# Designing a minibinder for a Shewanella helix-turn-helix protein

A site that mixes greasy side chains with exposed backbone poses a chemical problem: a binder has to cover the hydrophobic surface while compensating the polar groups it cuts off from water. The target here, a helix-turn-helix domain-containing protein from Shewanella, presents such a mixture across its helices and loops. All structures and binding outcomes below are computed, and none is measured in an assay.

Target sequence: MTQDNASGDQVSKQHKAFLRKLYLAHLMDDARHNLLSLGKLTGMPRRTLQDAIASFADIGIEVEFVQDGERHNAGYYRIRTWGPISSAWMDTHVDEVKSLLGVDDADGQATAGNGA

Starting binder, 63 residues: QNYSKEEYKKIVEKIYNELKKEPGVNEEGLKRLFNKAESGDEDTAKMIAEIFEDLRILFKKFQ

Computed backbone of the complex, before any changes:
Amino acid sequence: MTQDNASGDQVSKQHKAFLRKLYLAHLMDDARHNLLSLGKLTGMPRRTLQDAIASFADIGIEVEFVQDGERHNAGYYRIRTWGPISSAWMDTHVDEVKSLLGVDDADGQATAGNGA
Amino acid sequence: QNYSKEEYKKIVEKIYNELKKEPGVNEEGLKRLFNKAESGDEDTAKMIAEIFEDLRILFKKFQ
């Protein structure tokens, strides 16, 4: 009958998953991150982050985790090979990609939201 | 709308030629995905065709 369930910035589940990978790769190139700092920065659940990172190879992104000496779980993600979109493009459009993913202003539900 | 493996590979190649003209493309990364579609099974070619279509849509949207 109809698929007019769209309400504003609707993107397909597949498209959103693609953008999520690009956004995470951008963050990893921009600064040193691990799962904890990515979670704080993005508000994404740990499992969502882990799943996205594990599937970077599907879109041609190769990532590694660089250990920091002998400390357990100390380290950061590093992009060895980018996918089909350049990091420069992501730098230019990161805010719009964040909006499409729904990662604006920390979920926009900090509290009342309307008050500032 | 299902396509055959050959049809998906044709779609990938057509969009590849369009995308490599975009200044926002990482040529190396795009080529790796193109090669993966050329050597992969039907599911892989379909996935990459969908990725390439998503890229085309993104570049149009972000002009």

In the starting model, binder loop residues G24 and N26 hydrogen-bond to the target stretch from W82 to S86. The binder's second helix rests on target I59 and P84, and its third runs past target H15, F18 and W89. Each trial modifies the running best, initially this design, and only substitutions from an improved design carry forward.

## Trial 1

Binder V25 grazes target P84 and S86, while binder I51 rests on target I59. What does V25M/I51Y do?

Prediction: The pair comes out behind in the prediction. M25 settles against target P84 and I85, and Y51 still meets target I59. Added bulk may be unwelcome, but either substitution could be responsible.

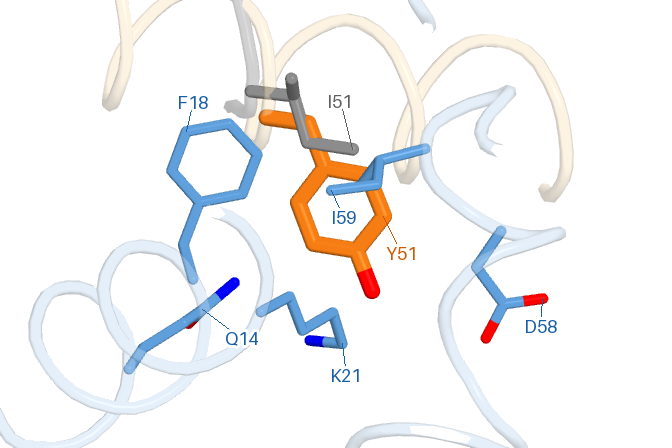
I51Y near target F18, D58 and I59, with the old side chain gray, the new one orange and target residues blue. Here and below, any dashes link polar atoms that lie close in one sampled model; only those that persist from model to model count as bonds in the text.

## Trial 2

Binder G29, in the second helix, lightly touches target W82, G83 and P84. How does G29N fare?

Prediction: Predicted affinity falls. N29 hydrogen-bonds to the target G83 backbone, but binder N26 loses its bonds to target W82 and G83. The two asparagines may compete for the same backbone.

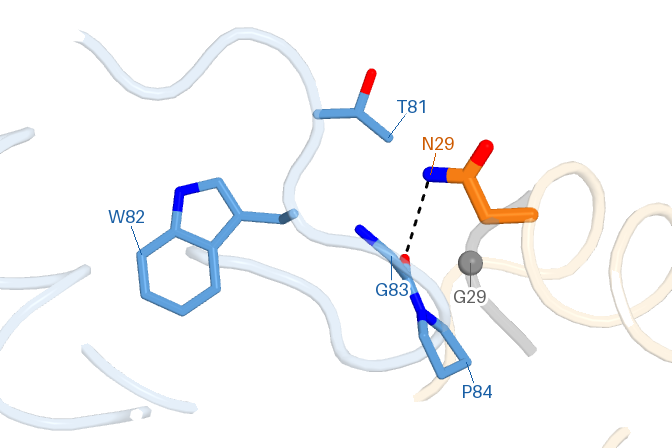
G29N beside target W82, G83 and P84.

## Trial 3

Binder L58, in the third helix, lies against target L19. What follows from L58Y?

Prediction: The variant comes out behind in the prediction. Tyrosine additionally reaches target I85 and W89, while binder F62 loses target V97, suggesting that the ring disturbs neighbouring packing.

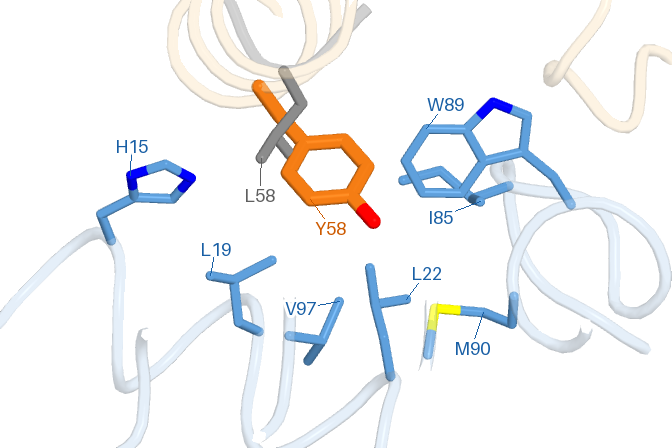
L58Y among target L19, I85 and W89.

## Trial 4

Binder N26 hydrogen-bonds to the backbone of target W82, G83 and P84. What happens with N26Y?

Prediction: Predicted affinity falls sharply, and no reliable binding arrangement emerges. Tyrosine probably cannot reproduce the compact amide's fit against this backbone.

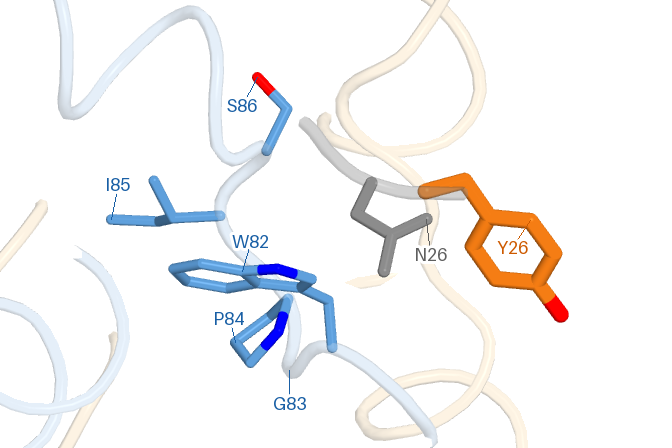
N26Y laid onto the earlier design's pose, beside target W82 through S86.

## Trial 5

Binder G29 skims target W82 through P84, and binder K36 just reaches target A57. Where does G29T/K36L land?

Prediction: It comes out far behind in the prediction, with its placement on the target uncertain. Branched threonine may crowd the target loop, although its effect cannot be separated from that of K36L.

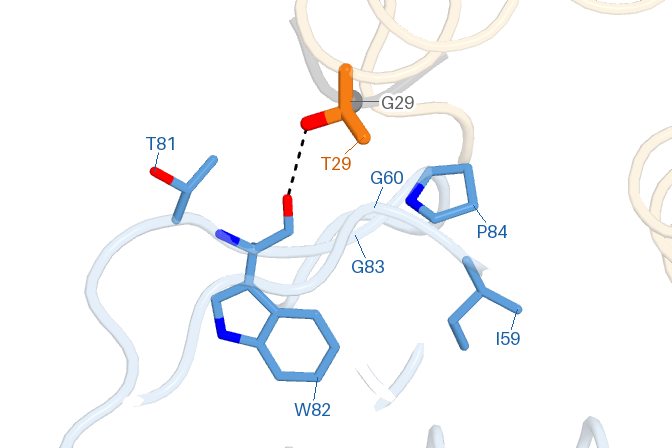
G29T near target W82, G83 and P84.

## Trial 6

Binder loop residue V25 makes only glancing contact with target P84 and S86. What is the effect of V25Y?

Prediction: Predicted affinity falls. The ring merely brushes target P84, I85 and S86. Contacts appear elsewhere, including a hydrogen bond from binder R32 to the target G60 backbone, so the contacts do not explain the decline.

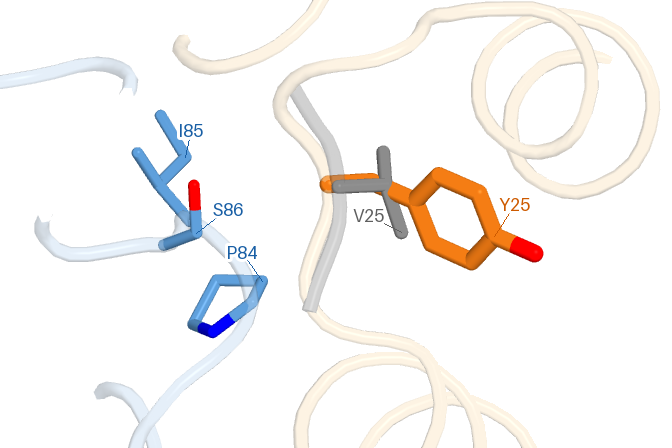
V25Y beside target P84, I85 and S86.

## Trial 7

Binder L55 nestles among target F18, P84 and I85. How does the design respond to L55R?

Prediction: There is a steep fall in predicted affinity, and the model finds no convincing complex. The likely cost is burying a charge among hydrophobic side chains.

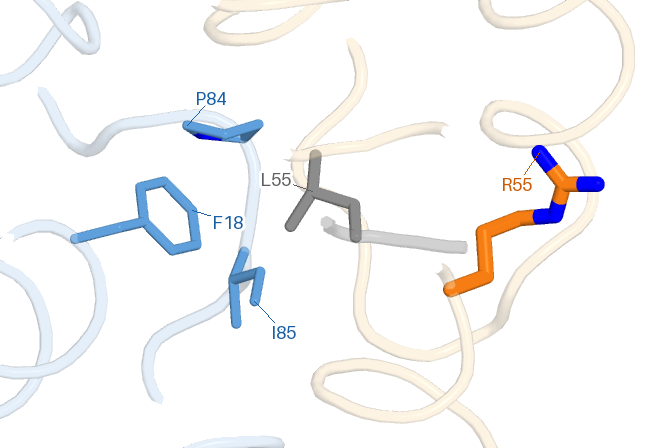
L55R laid onto the earlier design's pose, with target F18, P84 and I85.

## Trial 8

Binder N26 bonds to the target backbone from W82 to P84, whereas binder E50 has no lasting target contact. What does N26W/E50T bring?

Prediction: The pair comes out far behind in the prediction and cannot be placed reliably. As with N26Y, a large ring replacing the amide is a plausible cause, though E50T may contribute.

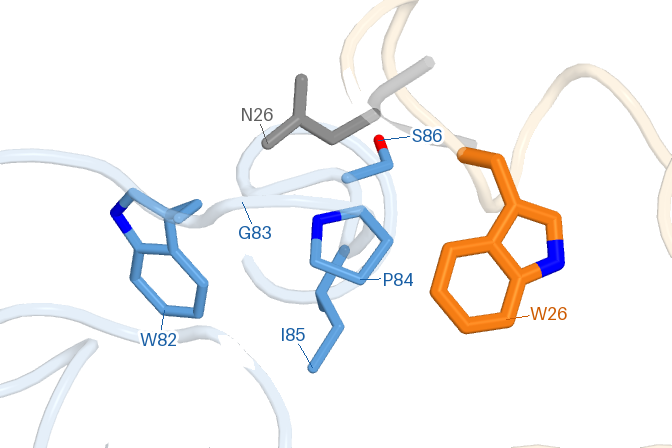
N26W alongside target W82 through S86.

## Trial 9

Binder G29 grazes target W82 through P84, and binder F62 covers target W89, H93, E96, V97 and L100. How does G29L/F62L compare?

Prediction: Predicted affinity falls a long way, leaving no trustworthy structure to inspect. The other position 29 variants cast suspicion on G29L, but this trial alone cannot divide the blame.

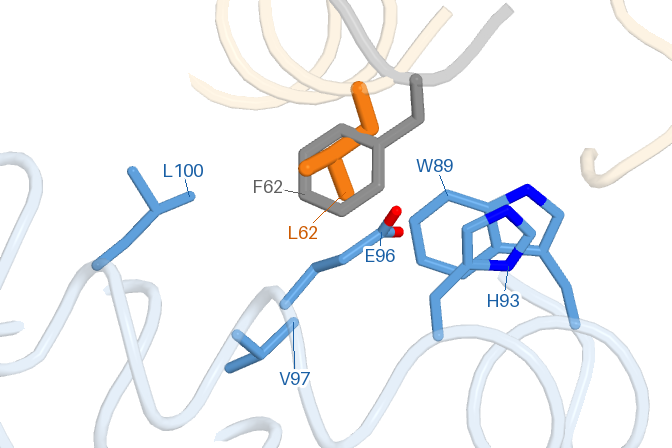
F62L among target W89, H93, E96, V97 and L100.

## Trial 10

Binder L55 contacts target F18, P84 and I85. What comes of L55W?

Prediction: Tryptophan comes out behind leucine in the prediction. It keeps target F18 and I85 but loses P84. Together with L55R, this suggests that the patch selects for shape as well as hydrophobicity.

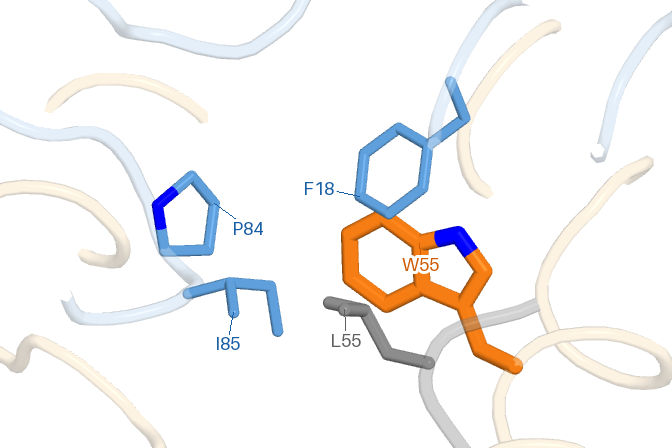
L55W against target F18, P84 and I85.

## Trial 11

Binder G29 sits just within reach of target W82, G83 and P84. What happens with G29F?

Prediction: Predicted affinity falls. The ring lies against target G60, G83 and P84, but binder N26 loses its bond to target W82, and binder L33 leaves target P84. The new packing seems to come at its neighbours' expense.

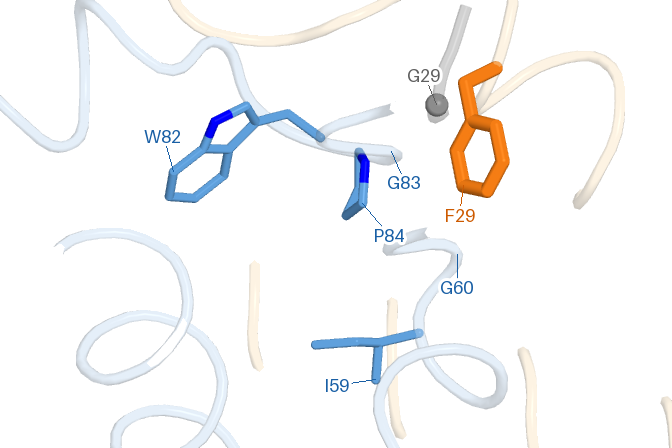
G29F near target G60, G83 and P84.

## Trial 12

Binder R32 has no persistent partner on the target, while binder L58 touches target L19. How does R32Y/L58N fare?

Prediction: This design comes out far behind in the prediction, without a dependable binding mode. A polar amide may suit the greasy surroundings of binder position 58 poorly, but R32Y could also matter.

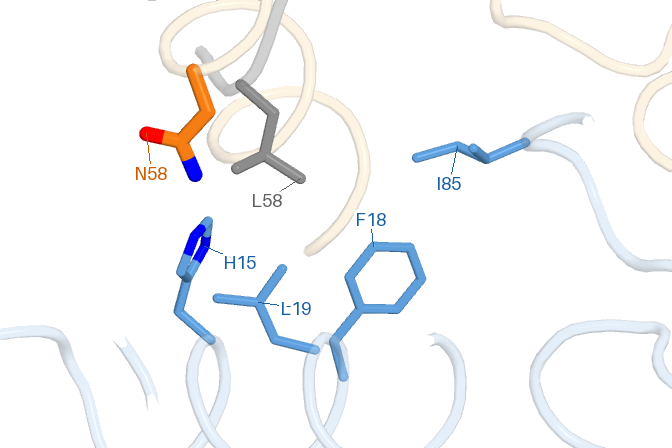
L58N laid onto the earlier design's pose, near target H15, F18, L19 and I85.

## Trial 13

Binder L58 meets target L19, and binder K61 brushes target E96 and L100. What does L58E/K61E do?

Prediction: Predicted affinity falls. Binder E58 hydrogen-bonds to target H15 and touches W89 but gives up L19, and binder E61 makes no steady contact. Partial charge burial or repulsion from target E96 might outweigh the new bond.

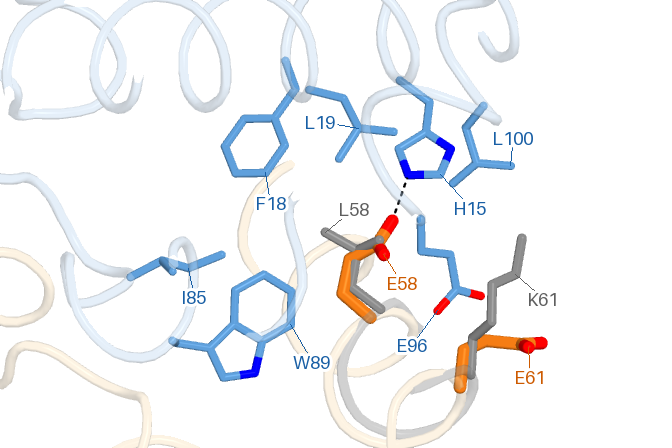
L58E/K61E with target H15, L19, W89, E96 and L100.

## Trial 14

Binder D54 leans on target H15, while binder F62 spans target W89, H93, E96, V97 and L100. Where does D54N/F62L land?

Prediction: Predicted affinity rises sharply, and this becomes the running best. N54 hydrogen-bonds to target H15 and lies against both H15 and F18. L62 retains target W89, H93 and E96. The gain comes even though binder N26 loses its bonds to target W82 and G83, and binder G24 loses one to target S86. A neutral amide may be easier to bury beside F18 than a carboxylate, but neither substitution is tested alone.

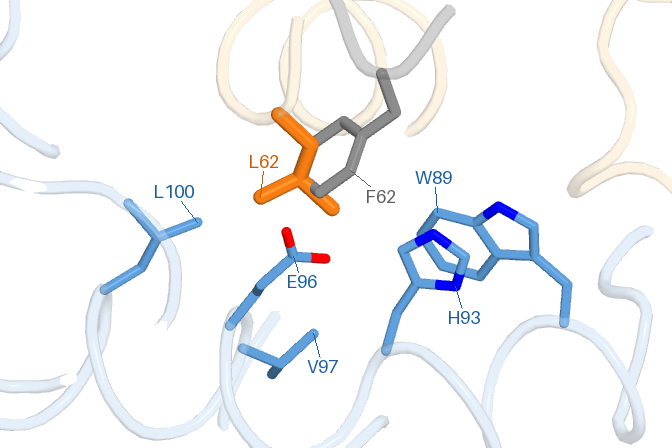
F62L beside target W89, H93, E96, V97 and L100.

## Trial 15

In the new running best, binder A37 has no steady target contact and binder K61 skims target V11 and L100. What follows from A37G/K61L?

Prediction: Predicted affinity holds about level, so the pair is not kept. L61 rests on target L100. That contact may be worth little, or glycine may offset it by loosening the helix.

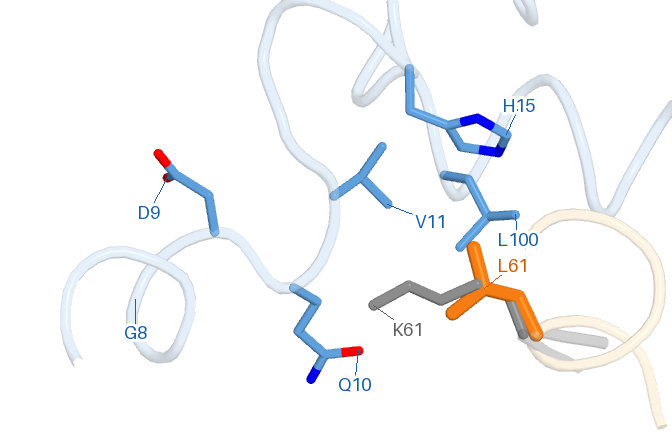
K61L near target V11, H15 and L100.

## Trial 16

Binder I51 now lies against target D58 and I59. What is the effect of I51T?

Prediction: Threonine comes out ahead in the prediction and joins the running best. It hydrogen-bonds to the backbone of target D58 while staying against target I59, and binder L33 gains contact with target G60. A small side chain with both a hydroxyl and a methyl group plausibly suits this mixed surface.

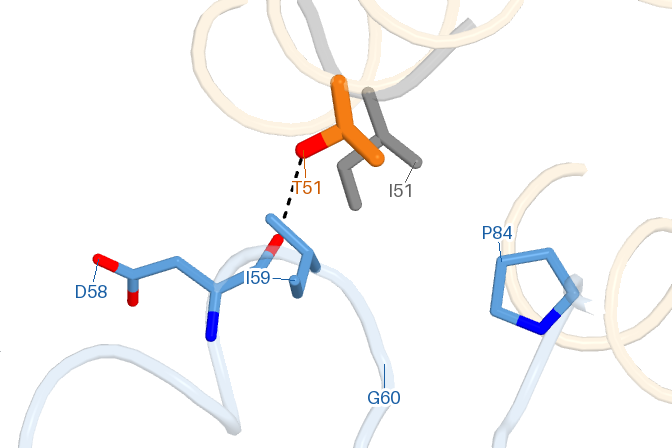
I51T beside target D58, I59 and G60.

## Trial 17

Binder K61 now rests against target L100. How does K61R compare?

Prediction: Predicted affinity is essentially unchanged, and lysine stays. Arginine also meets target L100, so the two long, positive side chains appear to do the same job.

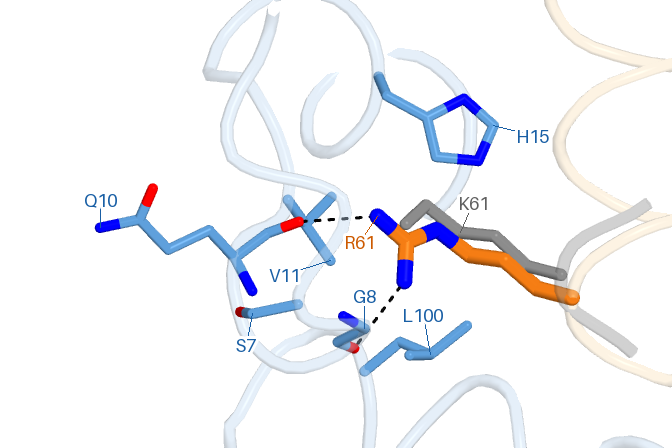
K61R near target V11, H15 and L100.

## Trial 18

Binder G29 lightly touches target G83 and P84. What comes of G29S?

Prediction: Serine comes out far behind in the prediction, and glycine stays. S29 hydrogen-bonds to the target G83 backbone and presses against G83 and P84. These contacts do not explain so large a loss, though the close approach may favor having no side chain.

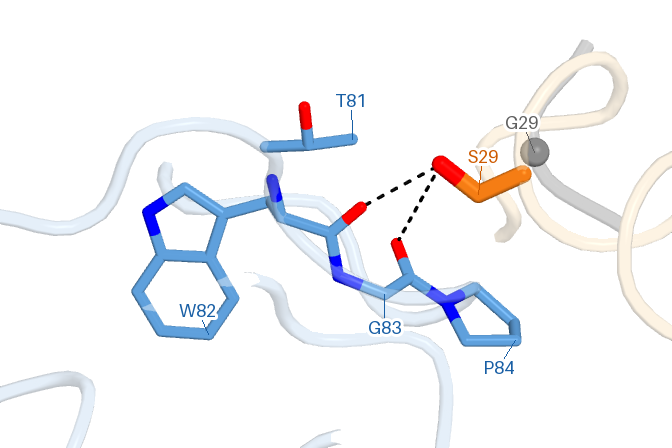
G29S beside target W82, G83 and P84.

## The final design

The overall best carries I51T/D54N/F62L. It comes out far ahead of the start in the prediction, and its interface is modelled with confidence.

Final sequence: QNYSKEEYKKIVEKIYNELKKEPGVNEEGLKRLFNKAESGDEDTAKMIAETFENLRILFKKLQ

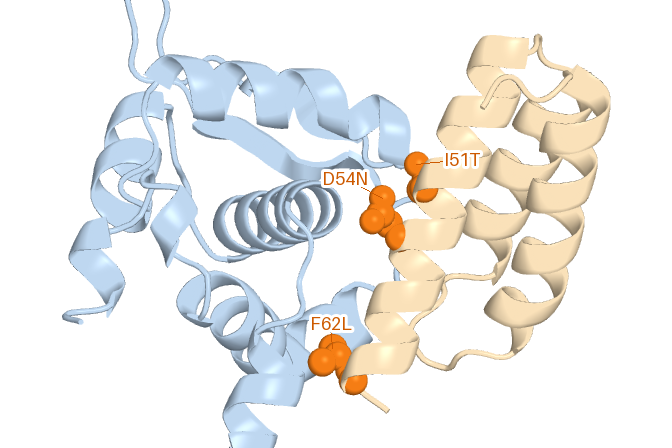
The whole final complex, with the target pale blue, the binder pale orange and the I51T/D54N/F62L side chains as orange spheres.

## What this target wants from a binder

The predictions favor a hydrophobic face on the binder's third helix. Binder L55 fits target F18, P84 and I85, while binder L58, F59 and L62 gather around target W89. Leucine is preferred at binder positions 55 and 58, where designs with larger rings, polar groups or charges lose predicted affinity.

Beside that face, they favor compact, neutral hydrogen-bonding groups: binder T51 for the target D58 backbone and binder N54 for target H15, the latter supported only together with F62L. Binder position 61 appears tolerant of lysine, arginine or leucine.

Along the target loop, binder G24 and N26 pair backbone to backbone with target S86 and P84, and binder L30 and L33 cover that proline. Here the predictions favor avoiding aromatic rings at binder positions 25 and 26 and keeping glycine at 29, even when a replacement offers an extra hydrogen bond.